# Nanobody substitutions at the surface of Alba

The binder, a 121-residue nanobody, covers a largely β-sheet surface of the DNA/RNA-binding protein Alba from the TACK group of archaea. This surface mixes hydrophobic and charged side chains and borders the target's acidic N-terminus.

Target sequence: MEESALIIVSTKKPVMNYVTACVTAFNSGHRKLLLRARGRSISSAVDVVNLLKSGFLSGLKVERVGVGSEDVDGGNDPVSFIEIEISRP

Starting binder: QVQLVESGGGLVQPGGSLRLSCAASGIIFSVYDAGWYRQAPGKQRELVARSYSGGSTNYADSVKGRFTISRDNDKSTVYLQMNSLKPEDTAVYYCNIRAYDVATGKGYDSWGQGTQVTVSS

In silico complex, binder last:
Amino acid sequence: MEESALIIVSTKKPVMNYVTACVTAFNSGHRKLLLRARGRSISSAVDVVNLLKSGFLSGLKVERVGVGSEDVDGGNDPVSFIEIEISRP
Amino acid sequence: QVQLVESGGGLVQPGGSLRLSCAASGIIFSVYDAGWYRQAPGKQRELVARSYSGGSTNYADSVKGRFTISRDNDKSTVYLQMNSLKPEDTAVYYCNIRAYDVATGKGYDSWGQGTQVTVSS
């Protein structure tokens, strides 16, 4: 409960795996979750949120959305990222 | 690219004070737990203080009453006010940003490069 919780969303697993992980985390007592994704996985993170809102956790709140870029391997090739903070009612 | 930039370390006499700062970028700072660890030569890195995103704090017993952790979410910065410093406090101090990754069951951690604090008479 005191520790902050996150899920890193990627394209390596189906979107529903991440939806299930969010539901499980909320059911175990977490009140807020941070979804982090970068590059092409950004759309998957948004898909997770939309599926949660429409089908699994009615009343889910999106508290914050942060966007930015980060360098991969310390190089000059920045990759976009998103962080989405969600909470259950 | 989570980046943590530490400052405020130095050399100080016993009984003195120092204030450490750590500025974070590449994250939504306010939703992460922020903390300070330290490592003296030949010893394991140990938690000094942590500021949870929910507002609670935790301190190592050896620093309670002397050190105060605080955070400024608007500046994405965590601070450690160190008062009544002792030679035993001599160490490299590391800033840490942490959350629990519920999909892997592991910590999602970022670390600063460290700042030296030396307390000598």

All structures and binding effects described here come from computational prediction, not laboratory testing. Residues are numbered sequentially along each chain, without an antibody numbering scheme.

Initially, the binder's CDR1 lies across target L6, L34, R36, R64 and E83, and its CDR2 meets target E2, E3 and S4. CDR3 forms backbone hydrogen bonds with target S4 and L6. Each step makes substitutions in the current lead, the best design so far, and is compared with it.

## CDR1 and the adjoining loops

Step 1 introduces G26A and D33N in CDR1 and Y52F in CDR2; predicted affinity increases relative to the starting design. Binder G26 had a backbone hydrogen bond to target R36, which A26 only grazes. Binder D33 touched target E3 and hydrogen-bonded to S4, whereas N33 is peripheral, and F52 gives up the tyrosine's contacts with target E2 and E3. Elsewhere, binder V2 gains contact with target R36 and binder Q3 bonds to the backbone of target D71, while CDR1 loses contacts with target R64, G66 and E85.

Removing a negative charge beside the acidic N-terminus may help, although no substitution is isolated. The variant becomes the current lead.

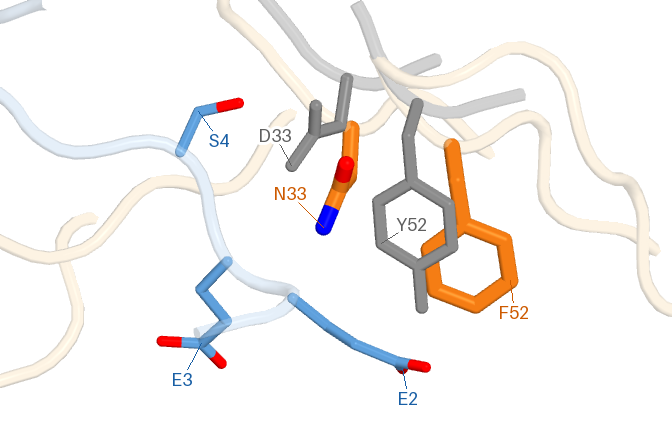
D33N and Y52F near target E2, E3 and S4, with old side chains in gray, new ones in orange and target residues in blue. Only one of the repeated predictions is pictured each time, with dashes for its possible hydrogen bonds; the text counts only contacts that most of the models share.

Step 2 evaluates I28T and V31T in CDR1, and the predicted effect is strongly unfavorable. In the lead, binder I28 rests against target L34, R64, E83 and E85, and binder V31 against target S4 and L34. The variant cannot be placed reliably. Threonine keeps the branched shape but adds a hydroxyl, which plausibly suits the greasy surface of L34 poorly. The lead stands.

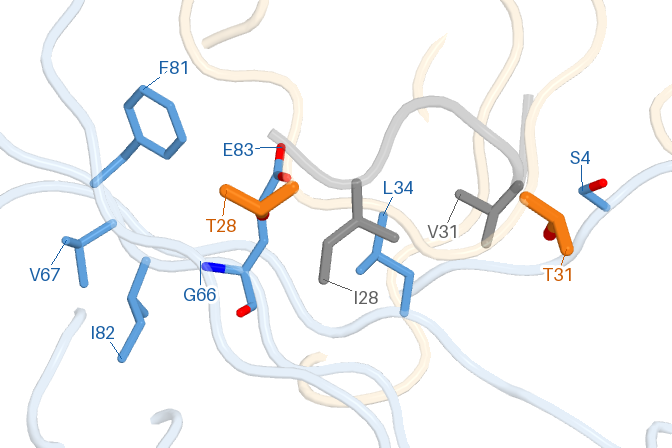
I28T and V31T laid onto the earlier design's pose, near target S4, L34, F81 and E83.

In step 3, the variant with I28T plus A99R and Y108L in CDR3 is modelled as a severely compromised binder. No dependable arrangement emerges. Besides altering I28, it puts a long, charged side chain where binder A99 meets target L6 and shrinks binder Y108, which covers target L6 and I8. Any of these could disrupt hydrophobic contact, and none is kept.

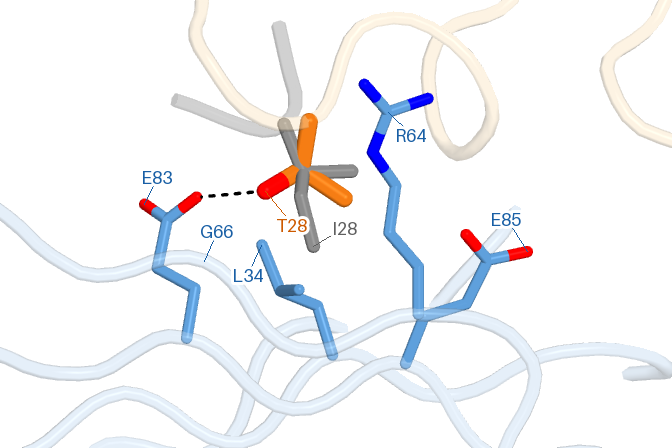
I28T near target L34, R64, G66, E83 and E85.

Step 4 combines A26G, I27T and I28K in CDR1; predicted affinity falls sharply, and the binding geometry is uncertain. In the lead, binder I27 lies against target G66 and F81, and both I27 and I28 hydrogen-bond through their backbones to target E83. Polar replacements may no longer seat this segment on the sheet, even though lysine could in principle pair with a nearby glutamate. The lead is unchanged.

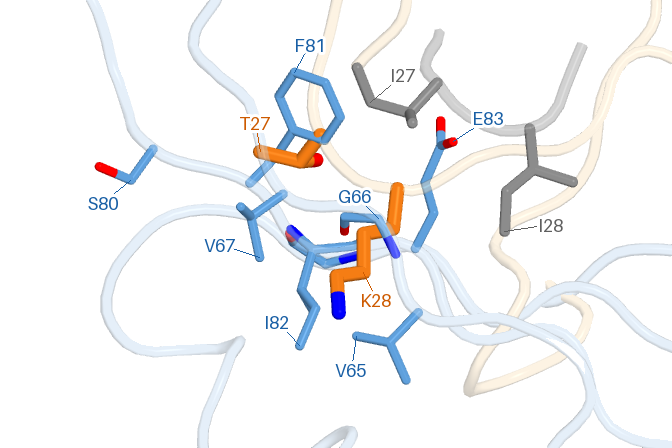
I28K and I27T laid onto the earlier design's pose, near target G66, V67, F81 and E83.

Step 5 tests I27N and Y32W in CDR1, and the computed call is strongly unfavorable. The model finds no trustworthy placement. Asparagine offers a polar amide where isoleucine met target G66 and F81, and tryptophan adds bulk where binder Y32 met target L6 and L34. Loss of the nonpolar contact at position 27 is a plausible cause, but crowding cannot be excluded. The variant is dropped.

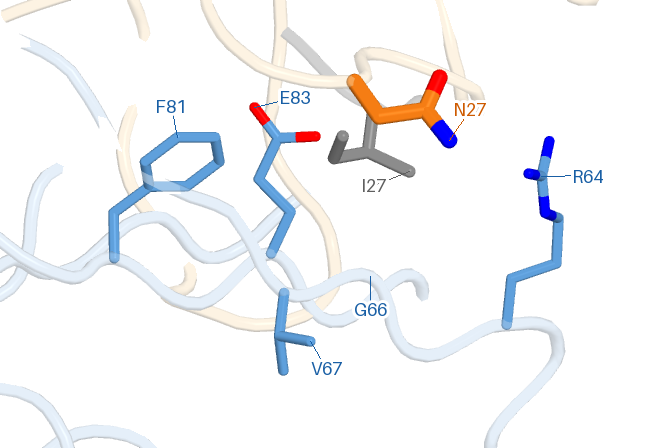
I27N laid onto the earlier design's pose, near target G66, V67, F81 and E83.

## The target's N-terminus and central sheet

In step 6, the variant with N33S in CDR1 and S53R in CDR2 behaves in the model as an improved binder. Position 33 goes from marginal contact to no persistent contact. Binder S53 only skimmed target S4, whereas R53 lies along target E3 and hydrogen-bonds to the backbone of E3 and S4. Binder V31 gains contact with target L6, and binder D101 with target I8. Some interactions lapse, including the backbone pairing of binder Y100 with target L6.

Arginine's reach and positive charge appear well suited to this acidic segment, though N33S may also contribute. Both substitutions enter the current lead.

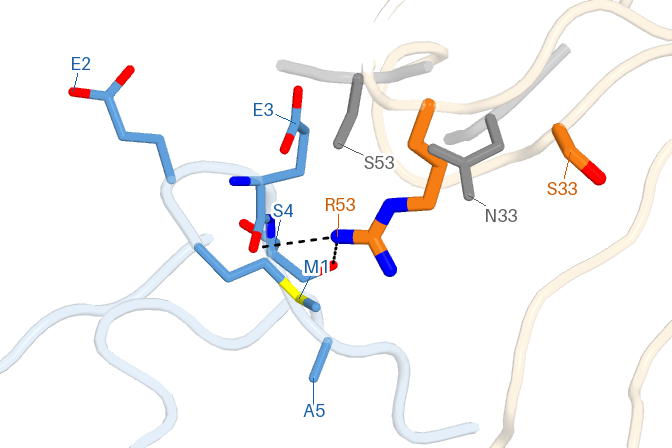
S53R and N33S near target residues M1 to A5.

Step 7 introduces A26L and S30A in CDR1; predicted affinity decreases greatly. Binder L26, like the alanine, only brushes target R36 and E83, and A30 loses the serine's faint contact with target E3. These local changes do not explain so large a drop. Indirect effects may matter: binder Y32 gains contact with target L6, but the newly acquired V31 and D101 contacts disappear, as does the bond from binder R53 to target S4. The lead is retained.

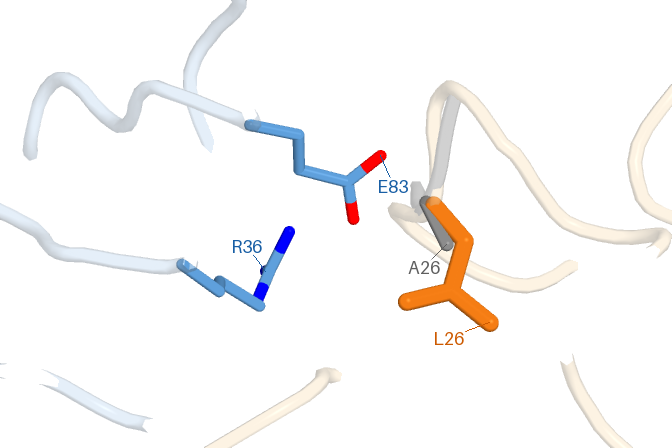
A26L beside target R36 and E83.

Step 8 evaluates I28P and S30R in CDR1, with a strongly unfavorable prediction. The binder shifts on the target. P28 leaves the isoleucine's site at target L34, R64 and E85 and only grazes target R36, R38 and E70, while binder R30 makes slight contact around target F81. Binder framework residues V2, Q3 and S25 lose their interactions with target R36, D71 and E70, respectively. Proline has no backbone NH to donate to target E83, which may contribute to the shift. Neither substitution is kept.

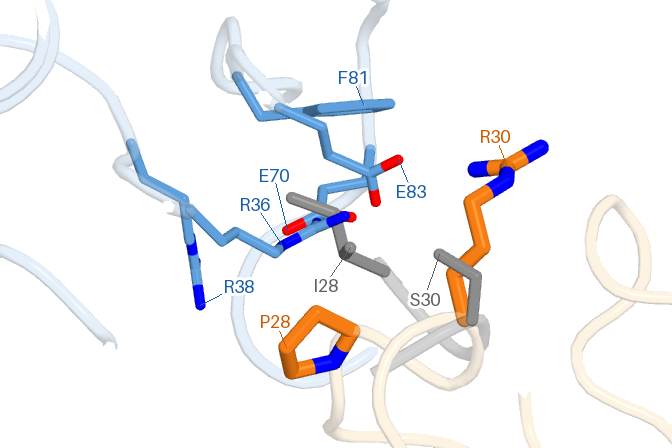
I28P and S30R near target R36, R38, E70, F81 and E83, with the old binder laid onto the new pose.

## CDR3 and the surrounding contacts

In step 9, the variant with Y32W in CDR1 and D101S and Y108V in CDR3 is predicted to be a weaker binder. Binder W32 contacts target L6 more fully than the tyrosine did, and binder S101 hydrogen-bonds to the backbone of target I8. However, V108 hardly reaches I8, where Y108 covered both L6 and I8. Binder Q1 gains contacts, but binder V2 loses target R36, and binder V31 and A99 lose target L6.

Reduced coverage of the hydrophobic strand may outweigh the new bonds, and the lead stands. Because W32 is accommodated here, I27N becomes the likelier problem in step 5.

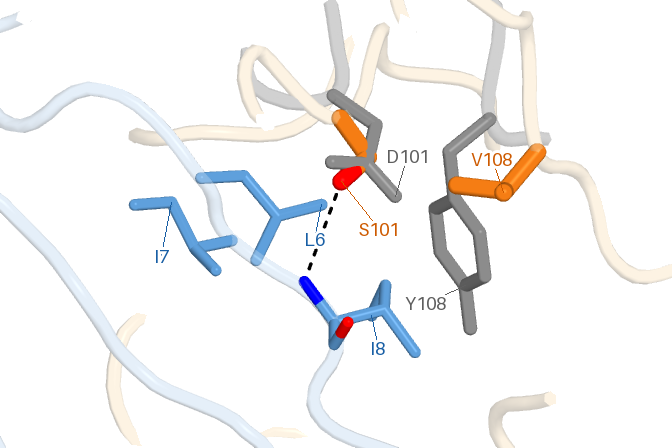
D101S and Y108V beside target L6, I7 and I8.

Step 10 combines A26G and V31I in CDR1 with F52Y in CDR2; predicted affinity drops steeply, with no reliable placement. Positions 26 and 52 revert to their starting residues, at sites with little or no target contact in the lead. Binder V31 sits against target L6 and L34, where even an extra methylene might fit poorly. The reversions could instead undo part of the gain from step 1. The variant is discarded.

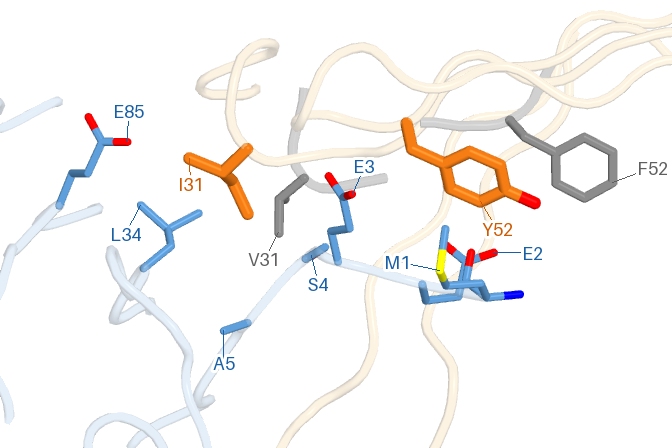
V31I and F52Y near the target's N-terminal residues, L34 and E85.

Step 11 tests I27S and I28R in CDR1, and the predicted effect is strongly unfavorable. The complex is again poorly defined. Serine is small and polar for the patch of target G66, V67 and F81 that binder I27 now covers. Arginine would put positive charge near target R64 and remove branched hydrocarbon from target L34. Both mismatches are plausible, and the lead remains.

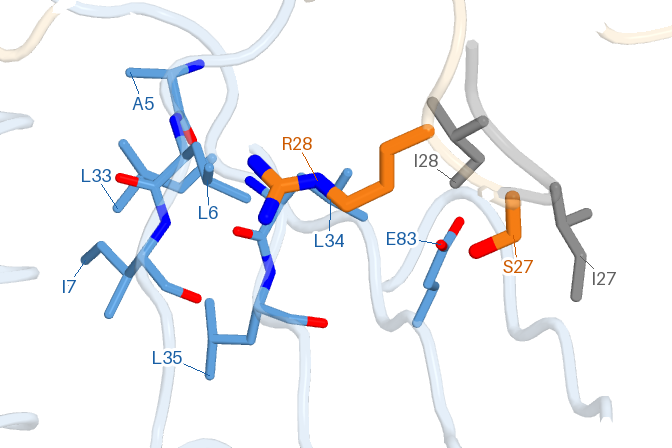
I28R and I27S laid onto the earlier design's pose, near target L6, L34 and E83.

In step 12, the variant with A26G, I28T and V31S in CDR1 is modelled as a much poorer binder. Its position on the target is unresolved. Binder I28 and V31 both touch target L34 in the lead, and smaller, hydroxyl-bearing replacements probably leave that leucine poorly covered, as in step 2. None is carried forward.

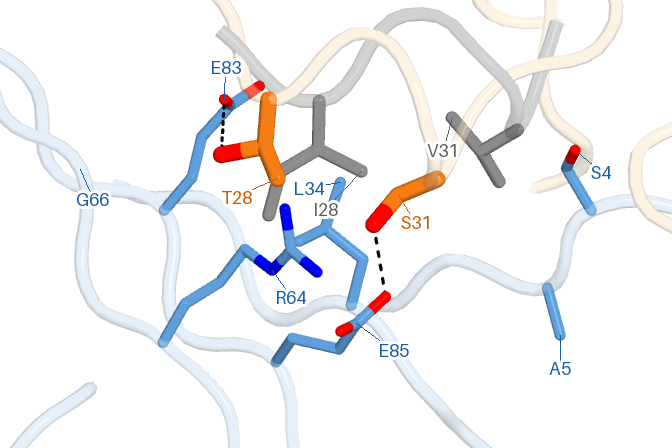
I28T and V31S near target S4, L34, R64, E83 and E85.

Step 13 introduces V31T in CDR1 with V102E and D109E in CDR3; predicted affinity is greatly reduced, and no credible arrangement is found. Binder V102 pairs its backbone with target L6 and rests its side chain on target I7, an unpromising site for a carboxylate. Binder T31 adds polarity beside target L6 and L34. Binder D109 has no lasting target contact, so D109E is a less obvious suspect. The lead is retained.

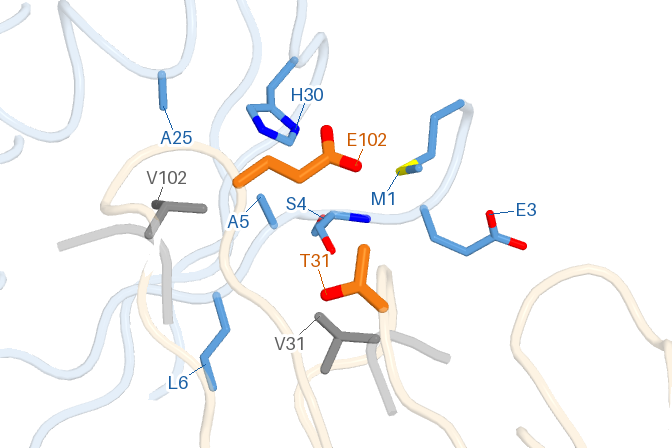
V102E and V31T laid onto the earlier design's pose, near target S4, L6, A25 and H30.

## CDR2 and its partner loops

Step 14 evaluates R53E in CDR2 with A99S and Y108K in CDR3, and the computed call is strongly unfavorable. Binder E53 still hydrogen-bonds to target S4, but loses the arginine's bond to target E3 and brings a like charge close to that glutamate. Binder S99 keeps contact with target L6, whereas K108 touches only target I8. Binder I28 regains side-chain contact with target E83, and binder V31 loses target L6. Charge repulsion and thinner coverage of L6 may both contribute. The lead stands.

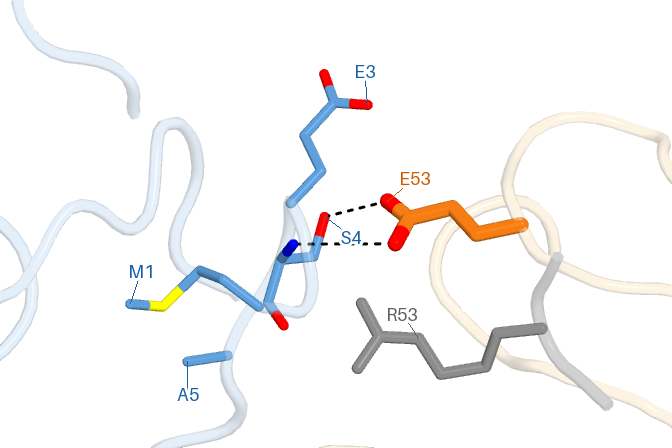
R53E beside target M1, E3, S4 and A5.

In step 15, the variant with I28D in CDR1, R53Y in CDR2 and A103W in CDR3 is predicted to be a badly compromised binder. It has no dependable placement. Aspartate would face target L34 and the acidic E85, while tyrosine lacks the positive charge that arginine presents to target E3. Tryptophan may be too large where binder A103 meets target I7 and Y18. These effects cannot be separated, and none of the substitutions is kept.

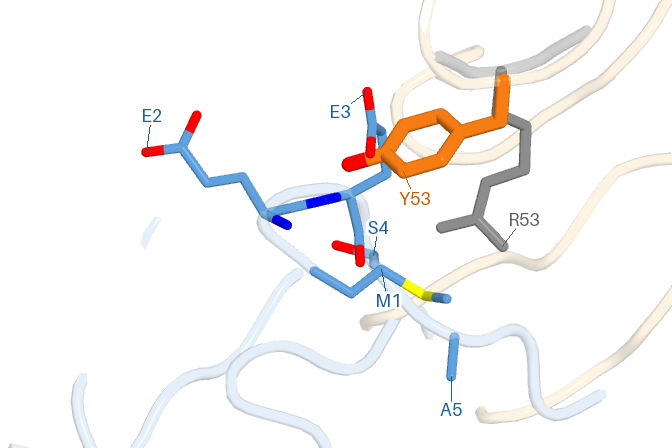
R53Y laid onto the earlier design's pose, near target residues M1 to A5.

Step 16 combines I28H in CDR1 and R53M in CDR2; predicted affinity decreases sharply, and the binding mode is uncertain. Histidine puts a polar ring where isoleucine met target L34. Methionine keeps much of arginine's length but cannot reproduce its side-chain hydrogen bonds to the backbone of target E3 and S4. Either loss could be responsible, and the lead is unchanged.

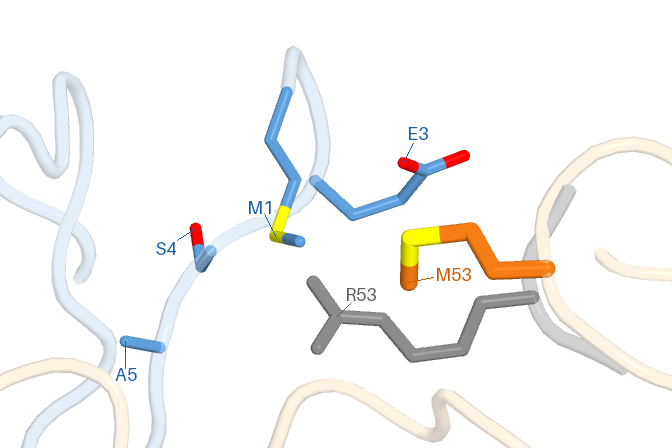
R53M laid onto the earlier design's pose, near target M1, E3, S4 and A5.

## The resulting interface

The best design comes from step 6 and differs from the start by G26A, D33S, Y52F and S53R. Its predicted binding is far better than that of the starting design, and its interface is modelled with confidence.

Final binder: QVQLVESGGGLVQPGGSLRLSCAASAIIFSVYSAGWYRQAPGKQRELVARSFRGGSTNYADSVKGRFTISRDNDKSTVYLQMNSLKPEDTAVYYCNIRAYDVATGKGYDSWGQGTQVTVSS

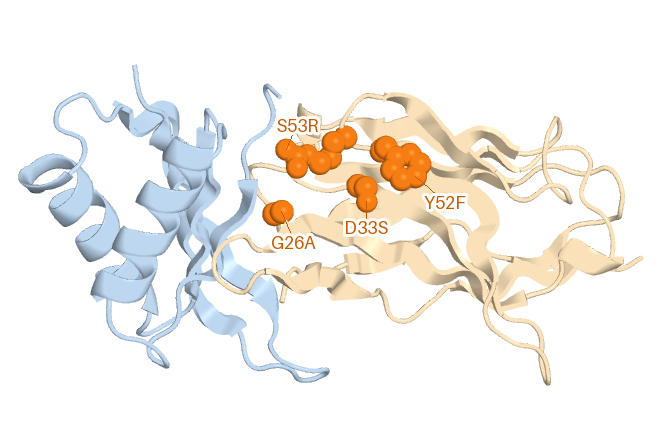
The whole final complex, with the target in pale blue, the binder in pale orange and side chains that differ from the start as orange spheres.

Since every step changes several residues, preferences at single positions remain inferences. The predictions favor branched hydrophobic side chains in CDR1: I27 against target G66, V67 and F81, I28 against target L34, and V31 against target L6 and L34. The backbones of binder I27 and I28 should remain able to bond to target E83.

In CDR3, the predictions favor small A99 and aromatic Y108 over target L6, with Y108 also covering target I8. Binder V102 pairs with the backbone of that strand, and V102 and the compact A103 contact target I7. At the acidic N-terminus, the preferred combination is arginine at binder position 53 and a neutral residue at position 33. Binder V2, Q3 and S25 add framework contacts with target R36, D71 and E70.

The predictions argue against polar, charged or proline replacements in the hydrophobic CDR1 segment, against trading Y108 for a smaller or charged side chain, and against acidic residues beside target E3 or I7. They also counsel caution with conservative or peripheral substitutions, since variants containing V31I or A26L fare poorly too.